The target is a Knr4/Smi1-like domain-containing protein from Burkholderiaceae.

Target sequence: MRQFLYNGPLLPDGFRLPADYRRLVSENVLPDIEPWFFLSRDMGATLSYYGAMLQKFPASPLVPFAMVNDQTGYYNDGWVVVACFDGNDRSANPRVCIYDYSQPNRSPWERTYANFTAWLATAEKESARYKRARTENE

Starting nanobody, numbered sequentially along its chain: EVQLVESGGGLVQPGRSLTLSCAASGFISSFYVLGWYRQAPGKQRELVAAIVVTVPVYADSVKGRFTISRDNAKNSIYLQMNSLRPEDTALYYCAARKTDPTLDYWGQGTQVTVSS

This is the structural model for those sequences.
């Protein structure tokens, strides 16, 4: 399946995708971290969420790269949660901010991870718990 | 509510050009991502081109050959398709899509057939 990777003109000025994320997408070796799904698998969805984040936060652009839309309820009550790179972080290892559609008044900058690697480590732990919960209740 | 009407499809020879038009009725706020999708028989619908705010984005298969543009005064978007290939044969849809709330408007599609 073809993966979508943001290009320079689409990204915020001065922002660079973290190298580990770029490698996973370009080599098509993204891990299975259900209930998280990488948006790179769906260009249309990626662009729709990116457009939404740009409109919601025009001065502090967020660059979405993963989402949860859990239909089982073992992660949440079916609300969309989006993981985004902080588009103002020019370090090429940007912090990750979480936008939770169930909490529209909560700032994404109040729920952050130091970088992609830190977010991924947590997402993998969450995935393991989620998958175990599904198996025990199915 | 938004209605989208595509036009400009047809039968053309490889290497030729077509321009697709999509006229929208009703207000399309800046929250919508406007785009062109295509679906060949037996395949999934795929995004061809979109405008995110003001930035055009293209699928790899059409980069350098297709150009998306928008005319806000006419409430329309266009797809200029150059150097057409048989693999561009598909039903082409105009779409306006947003996620908060999830609302998707689709046209009925216009057929493009590239055949020698």
């Amino acid at each position: 399946m073809r993966q979508f990777l943001y290009n320079g003109p689409l990204l915020p000025d001065g922002f660079r995708l973290p190298a580990d994320y770029r490698r996973l997408v370009s080599e098509n070796v993204l891990p299975d971290i259900e209930p998280w799904f990488f948006l790179s698998r769906d260009m249309g969805a990626t662009l729709s969420y990116y457009g939404a984040m740009l409109q919601k936060f025009p001065a502090s652009p967020l660059v979405p790269f993963a989402m949860v839309n859990d239909q089982t309820g073992y992660y949440n009550d079916g609300w969309v949660v989006v993981a985004c790179f902080d588009g103002n972080d020019r370090s090429a290892n940007p912090r990750v901010c979480i936008y939770d559609y169930s909490q529209p008044n909560r700032s994404p900058w109040e729920r952050t991870y130091a970088n992609f690697t830190a977010w991924l480590a947590t997402a993998e732990k969450e995935s393991a718990r989620y998958k175990r919960a599904r198996t025990e209740n199915e | 509510e938004v209605q989208l009407v595509e036009s400009g499809g047809g039968l053309v020879q490889p290497g030729r050009s077509l321009t697709l038009s999509c006229a929208a009725s009703g207000f399309i706020s800046s929250f919508y991502v406007l785009g062109w999708y295509r679906q060949a028989p037996g395949k999934q619908r795929e995004l061809v081109a979109a405008i995110v705010v003001t930035v055009p984005v293209y699928a790899d298969s059409v980069k350098g050959r297709f150009t998306i543009s928008r005319d806000n005064a006419k409430n329309s978007i266009y797809l200029q398709m150059n150097s057409l290939r048989p693999e561009d044969t598909a039903l082409y849809y105009c779409a306006a899509r947003k996620t908060d709330p999830t609302l998707d408007y689709w046209g009925q599609g216009t057929q493009v057939t590239v055949s020698s």

Every structure we look at, and every gain, loss or tie in binding, is a computational estimate rather than a measurement.

## Candidate 1: p.Asp100Ser

We begin in the binder's CDR3 with p.Asp100Ser. Asp100 forms a salt bridge with target Lys56 and rests against target Tyr101. With the starting design as our template, the mutation lowers predicted affinity. Serine finds no lasting contact with the target, probably because it is short and has no charge to offer the lysine. We keep the aspartate.

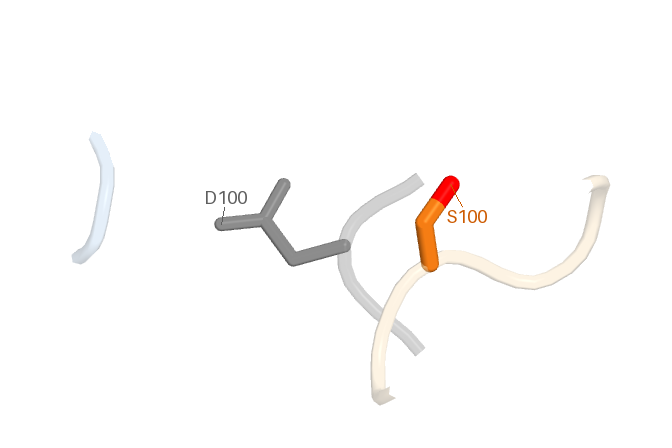
Here is p.Asp100Ser with the old binder laid onto the new pose, the old side chain gray and the new one orange; target residues, blue in these close-ups, are too distant to appear. Each close-up shows one of several predicted models, with close polar atoms joined by dashes; the text counts only contacts that most of the models share.

## Candidate 2: p.Asp100Glu

The mutation p.Asp100Glu lengthens that same acidic side chain, the partner of target Lys56 and Tyr101, by one carbon. Swapped into the template, it is predicted to impair binding. The complex cannot be modelled reliably, so we can only infer that the placement of the charge matters along with its sign.

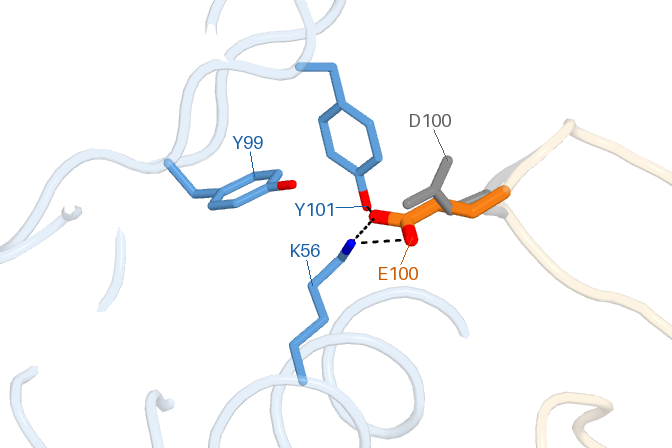
We see p.Asp100Glu beside target Lys56, Tyr99 and Tyr101.

## Candidate 3: p.Val55Asn

Now to CDR2, where p.Val55Asn replaces a valine lying against target Pro9 and Leu10. The computed outcome is a large loss of binding. No trustworthy pose emerges. Plausibly, this nonpolar patch suits a compact side chain that branches close to the backbone, a shape asparagine lacks.

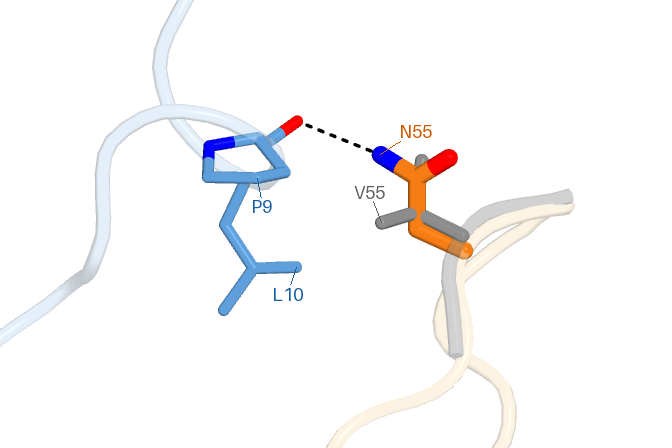
This view shows p.Val55Asn with target Pro9 and Leu10.

## Candidate 4: p.Val52Ile and p.Val55Asp

Here p.Val52Ile enlarges a valine that touches target Leu10 and Leu47, while p.Val55Asp puts an acid where valine meets target Pro9 and Leu10. The prediction marks this pair as strongly affinity-reducing. The binder's placement is uncertain. Burying a charge against nonpolar residues is usually costly, but the isoleucine could also crowd its site, and we cannot separate the two.

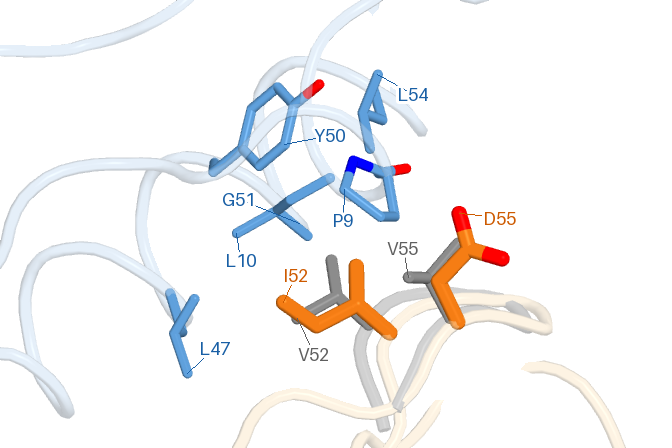
Laid onto the earlier pose, p.Val52Ile and p.Val55Asp appear with target Pro9, Leu10, Leu47, Tyr50, Gly51 and Leu54.

## Candidate 5: p.Asp100Thr

Back in CDR3, p.Asp100Thr puts a branched, neutral residue in place of the aspartate that engages target Lys56 and Tyr101. Against the template, it sharply lowers predicted affinity. We have no dependable structure to inspect. Threonine cannot make the salt bridge, which likely contributes, though that does not explain why it fares worse than serine.

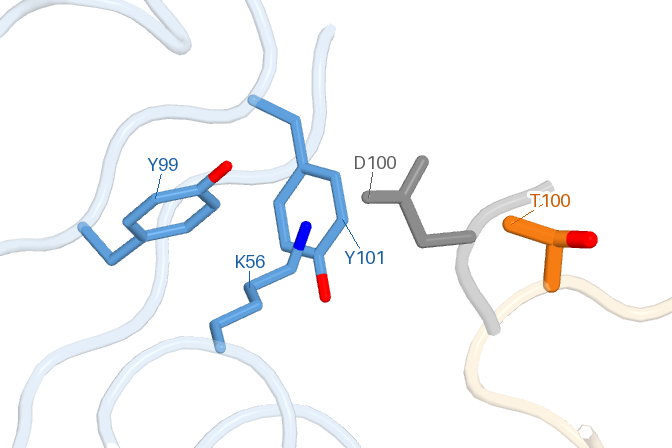
We see p.Asp100Thr laid onto the earlier pose, near target Lys56, Tyr99 and Tyr101.

## Candidate 6: p.Val57Ile

Binder Val57, in CDR2, nestles among target Phe4, Leu10, Met43 and Leu47, and p.Val57Ile adds a single carbon to it. Introduced into the template, the change is expected to impair binding severely. The new contacts cannot be assigned with confidence. Since both residues are hydrophobic, a reasonable guess is that valine already fills the available space.

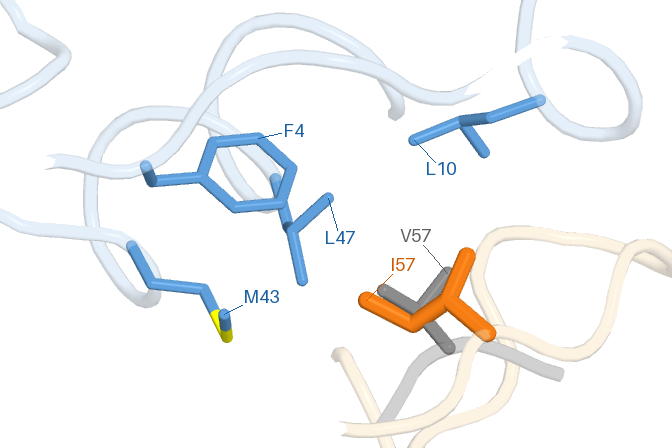
Target Phe4, Leu10, Met43 and Leu47 are drawn around p.Val57Ile.

## Candidate 7: p.Ser30Phe and p.Val55His

This candidate combines p.Ser30Phe, at a CDR1 serine that only grazes target Gln55, with p.Val55His, at the valine beside target Pro9 and Leu10. The modelled outcome is a large loss of binding. No convincing arrangement of the complex results. Histidine may be too bulky for the valine's place, but either ring could be responsible. Our template is still the starting design.

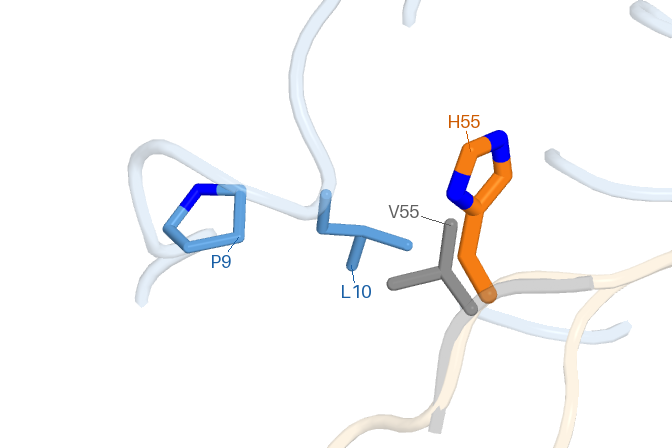
This close-up shows p.Val55His with target Pro9 and Leu10.

## Candidate 8: p.Val33Met and p.Val55Thr

In CDR1, p.Val33Met lengthens a valine that just brushes target Leu47, Ser48 and Gly51. With it comes p.Val55Thr, at the contact with target Pro9 and Leu10. The pair is computed to be affinity-enhancing, and both mutations enter the template.

Met33 now lies firmly against target Leu47 and Ser48, while Thr55 keeps the contact with Leu10. Methionine's reach may close a gap, with threonine preserving valine's branched shape. Because they arrive together, neither can claim the gain alone.

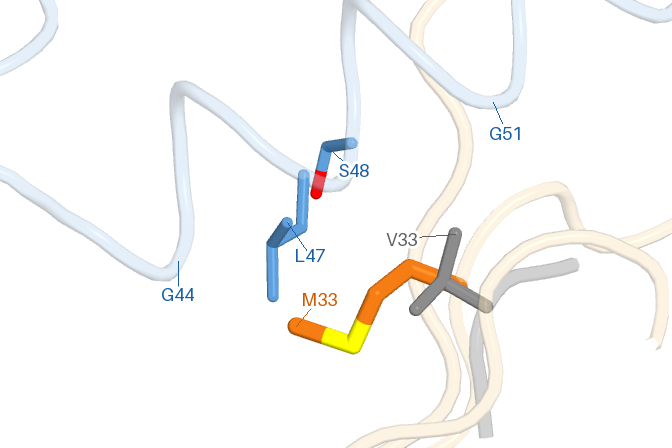
Here p.Val33Met appears with target Gly44, Leu47, Ser48 and Gly51.

## Candidate 9: p.Asp104Pro

The mutation p.Asp104Pro changes a CDR3 aspartate that has no persistent contact with the target. With the updated template as the baseline, it greatly raises predicted affinity, and we carry it forward. Proline makes no stable contact either, so the contacts do not explain the result. Its ring restricts the backbone and might hold the loop in a useful shape, or removing the charge might help.

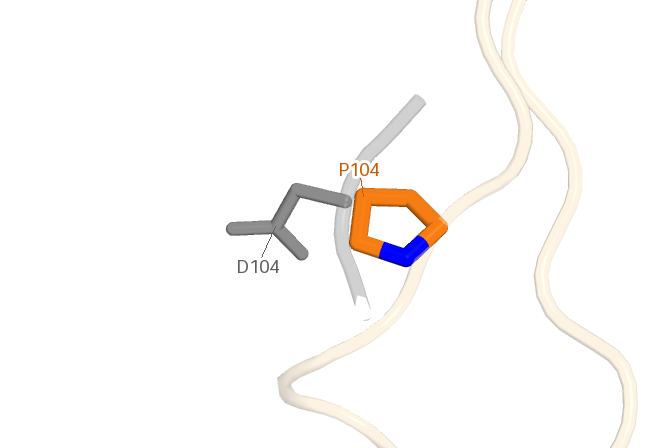
We see p.Asp104Pro with no target residue near enough to draw.

## Candidate 10: p.Met33Leu

With p.Met33Leu, a shorter, branched side chain replaces the methionine resting on target Leu47 and Ser48. Placed in the template, it is predicted to weaken binding.

Leu33 retains target Leu47 but no longer packs against Ser48. Binder Val52 gains contact with target Leu10, yet binder Tyr32 loses its hydrogen bond to the Ser48 backbone, and binder Asp60 loses its salt bridge to target Arg2. The branched shape may shift how the binder sits, and Met33 stays.

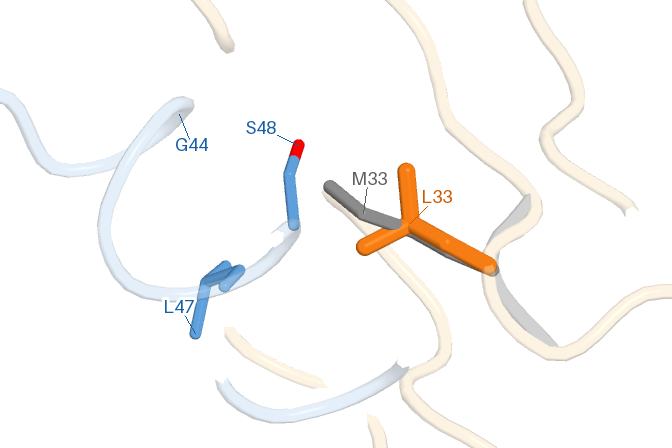
Target Gly44, Leu47 and Ser48 accompany p.Met33Leu.

## Candidate 11: p.Met33Trp

At the same position, p.Met33Trp puts a large aromatic group where methionine meets target Leu47 and Ser48. The predicted result is a steep loss of binding. Tryptophan touches both of those residues, but the hydrogen bond from binder Tyr32 to the target's Ser48 backbone again disappears. Perhaps the rigid ring fits only at its neighbor's expense.

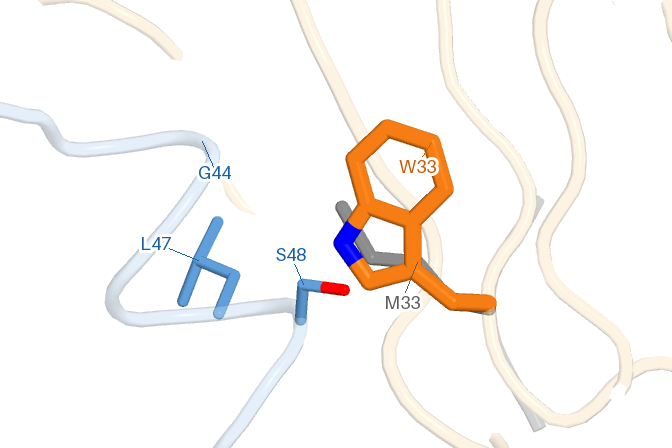
This view places p.Met33Trp beside target Gly44, Leu47 and Ser48.

## Candidate 12: p.Val57Trp and p.Thr99Tyr

Here p.Val57Trp replaces the valine among target Phe4, Leu10, Met43 and Leu47, and p.Thr99Tyr replaces a CDR3 threonine that skims target Ala52 and Gln55. We can label the pair, as modelled, strongly affinity-reducing.

Trp57 keeps the same partners, while Tyr99 holds no consistent contact. Binder Val52 picks up target Leu10, but binder Tyr32 loses its hydrogen bond to the Ser48 backbone. In the framework, binder Leu47 parts from target Gly44, and binder Asp60 from target Arg2. Added bulk may displace the binder, though we cannot assign that to either mutation.

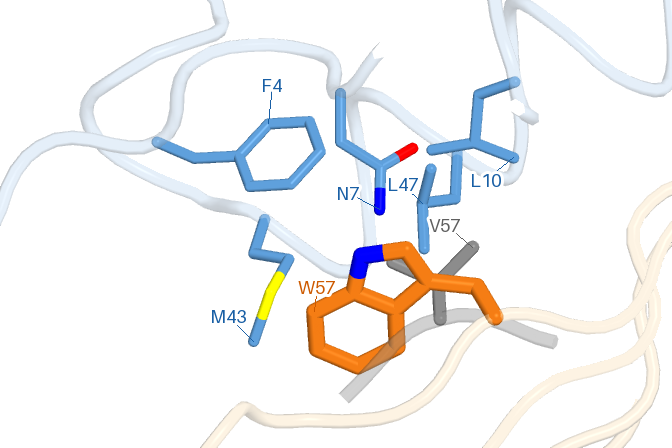
We see p.Val57Trp among target Phe4, Asn7, Leu10, Met43 and Leu47.

## Candidate 13: p.Pro101Arg

Binder Pro101, in CDR3, sits against the helical target residues Ser48, Tyr49 and Ala52, and p.Pro101Arg makes it long and positively charged. Relative to the template, predicted affinity falls steeply. The pose is too uncertain to read. Proline's compact ring probably suits this surface and supports the loop, and a flexible arginine would struggle with both jobs.

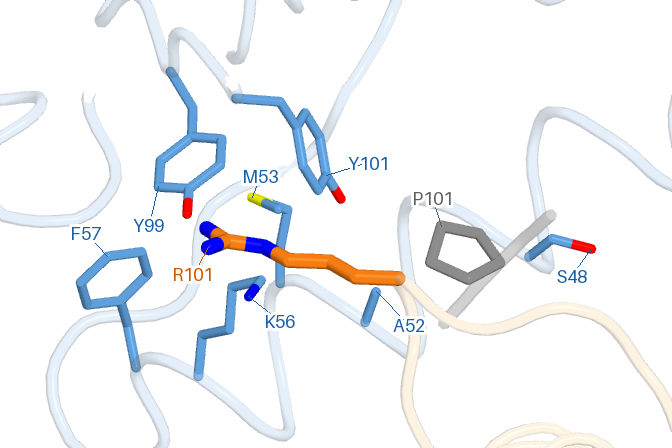
Laid onto the earlier pose, p.Pro101Arg is shown with target residues including Ser48, Ala52, Met53, Lys56 and Phe57.

## Candidate 14: p.Thr99Ile

The mutation p.Thr99Ile gives a larger, nonpolar side chain to the position that lightly touches target Ala52 and Gln55. Swapped into the template, it impairs computed binding. Isoleucine makes only a glancing contact with Gln55. It seems to give up threonine's hydroxyl without earning useful packing in return, and Thr99 remains.

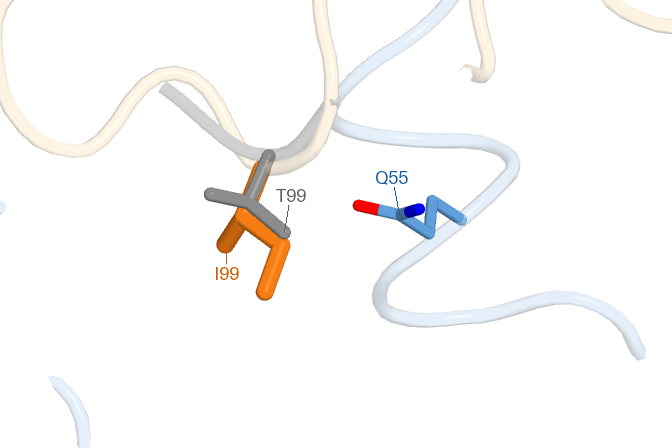
Here p.Thr99Ile is drawn with target Gln55.

## Candidate 15: p.Arg97Trp

Binder Arg97, also in CDR3, both leans on target Ser48 and hydrogen-bonds to it, and p.Arg97Trp exchanges it for an uncharged aromatic residue. The predicted outcome is a gain in binding, so this candidate becomes the template.

Trp97 still presses against Ser48, without the hydrogen bond, and the backbone of binder Pro101 now bonds to that serine. Binder Val52 gains contact with target Leu10, while binder Asp60 stops packing against target Arg2. The broad ring may help seat CDR3 so that the serine still has a polar partner.

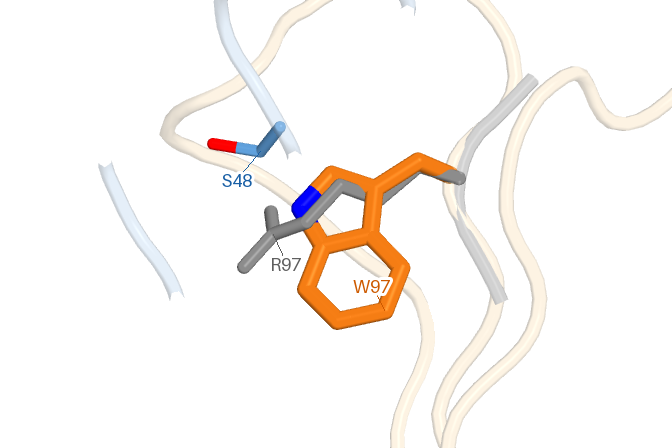
This close-up shows p.Arg97Trp next to target Ser48.

## Candidate 16: p.Lys98Arg

Next door, p.Lys98Arg exchanges one positive residue for another, at a position whose backbone hydrogen-bonds to target Gln55. The prediction classes it as essentially affinity-neutral. Arginine keeps that bond, as we might expect for a contact made by the main chain. The template retains lysine.

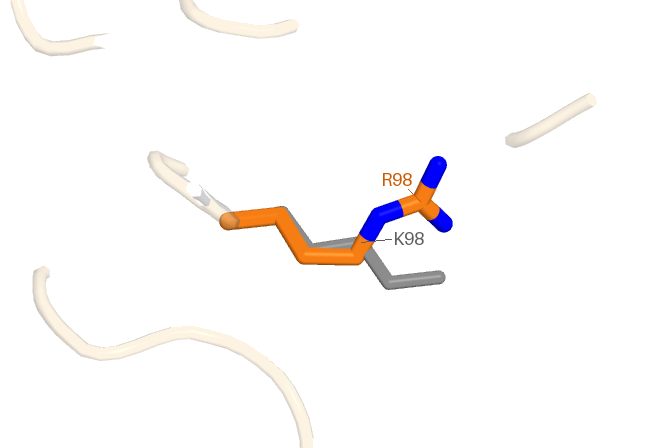
We see p.Lys98Arg, with no target residue close enough to be included.

## Candidate 17: p.Met33Tyr

In CDR1, p.Met33Tyr puts a phenol ring in place of the methionine lying against target Leu47 and Ser48. With the template as the baseline, it lowers predicted affinity.

Tyr33 keeps both partners, but its neighbors rearrange. The backbones of binder Ser30 and Tyr32 gain hydrogen bonds to target Gln55, and Tyr32 reaches target Leu54. In exchange, Tyr32 gives up its packing against target Ser48 and Ala52 and its bond to the Ser48 backbone. That bond vanishes with every replacement of Met33, suggesting that methionine's slim, flexible chain lets Tyr32 sit well.

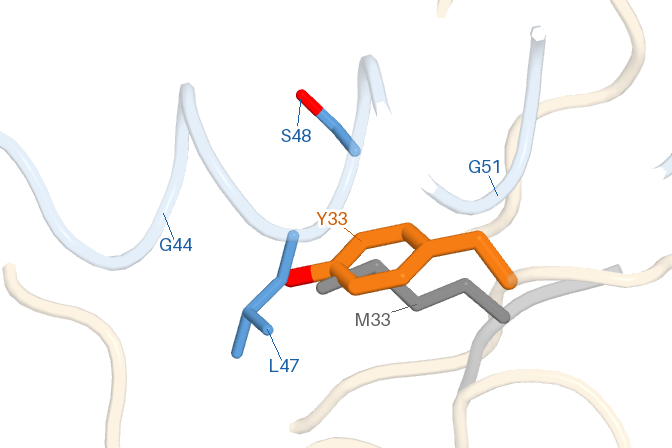
Target Gly44, Leu47, Ser48 and Gly51 are shown with p.Met33Tyr.

## The overall best and what the target wants

The best of the series is candidate 15, which carries p.Val33Met, p.Val55Thr, p.Arg97Trp and p.Asp104Pro. Its predicted binding is far better than the starting design's, and its interface is modelled with confidence.

Its sequence is: EVQLVESGGGLVQPGRSLTLSCAASGFISSFYMLGWYRQAPGKQRELVAAIVVTTPVYADSVKGRFTISRDNAKNSIYLQMNSLRPEDTALYYCAAWKTDPTLPYWGQGTQVTVSS

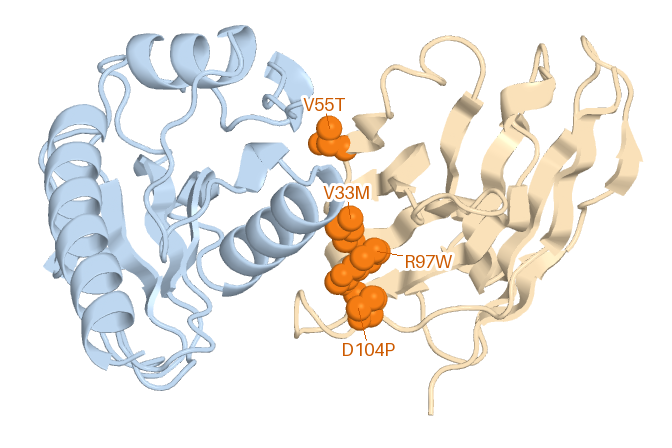
The whole complex shows the target in pale blue and the binder in pale orange, with side chains that differ from the start as orange spheres.

So what does this target want? The predictions favor compact CDR2 side chains on the nonpolar surface formed by target Phe4, Pro9, Leu10, Met43 and Leu47. That means valine at binder positions 52 and 57, and a small branched residue, threonine or valine, at 55. Binder Val53 adds contact with target Leu54, and the binder's framework Leu47 meets target Met43.

Along the target helix that includes Ser48 and Gln55, they favor binder Tyr32 bonded to the Ser48 backbone, with a flexible Met33 beside it. In CDR3, they favor an aromatic Trp97 and a compact Pro101 against target Ser48, while either lysine or arginine at 98 supplies the backbone bond to Gln55. They also prefer threonine at 99, aspartate at 100 and, strongly, proline at 104, although none of these is among the best design's main contacts.

Finally, the predictions argue against leucine or aromatic rings at binder position 33, extra bulk at 57, arginine at 101 and asparagine at 55, where aspartate and histidine are also suspect but appear only in paired mutations. Above all, they favor side chains that fit without disturbing their neighbors, because a larger residue can keep all its own partners and still weaken predicted binding.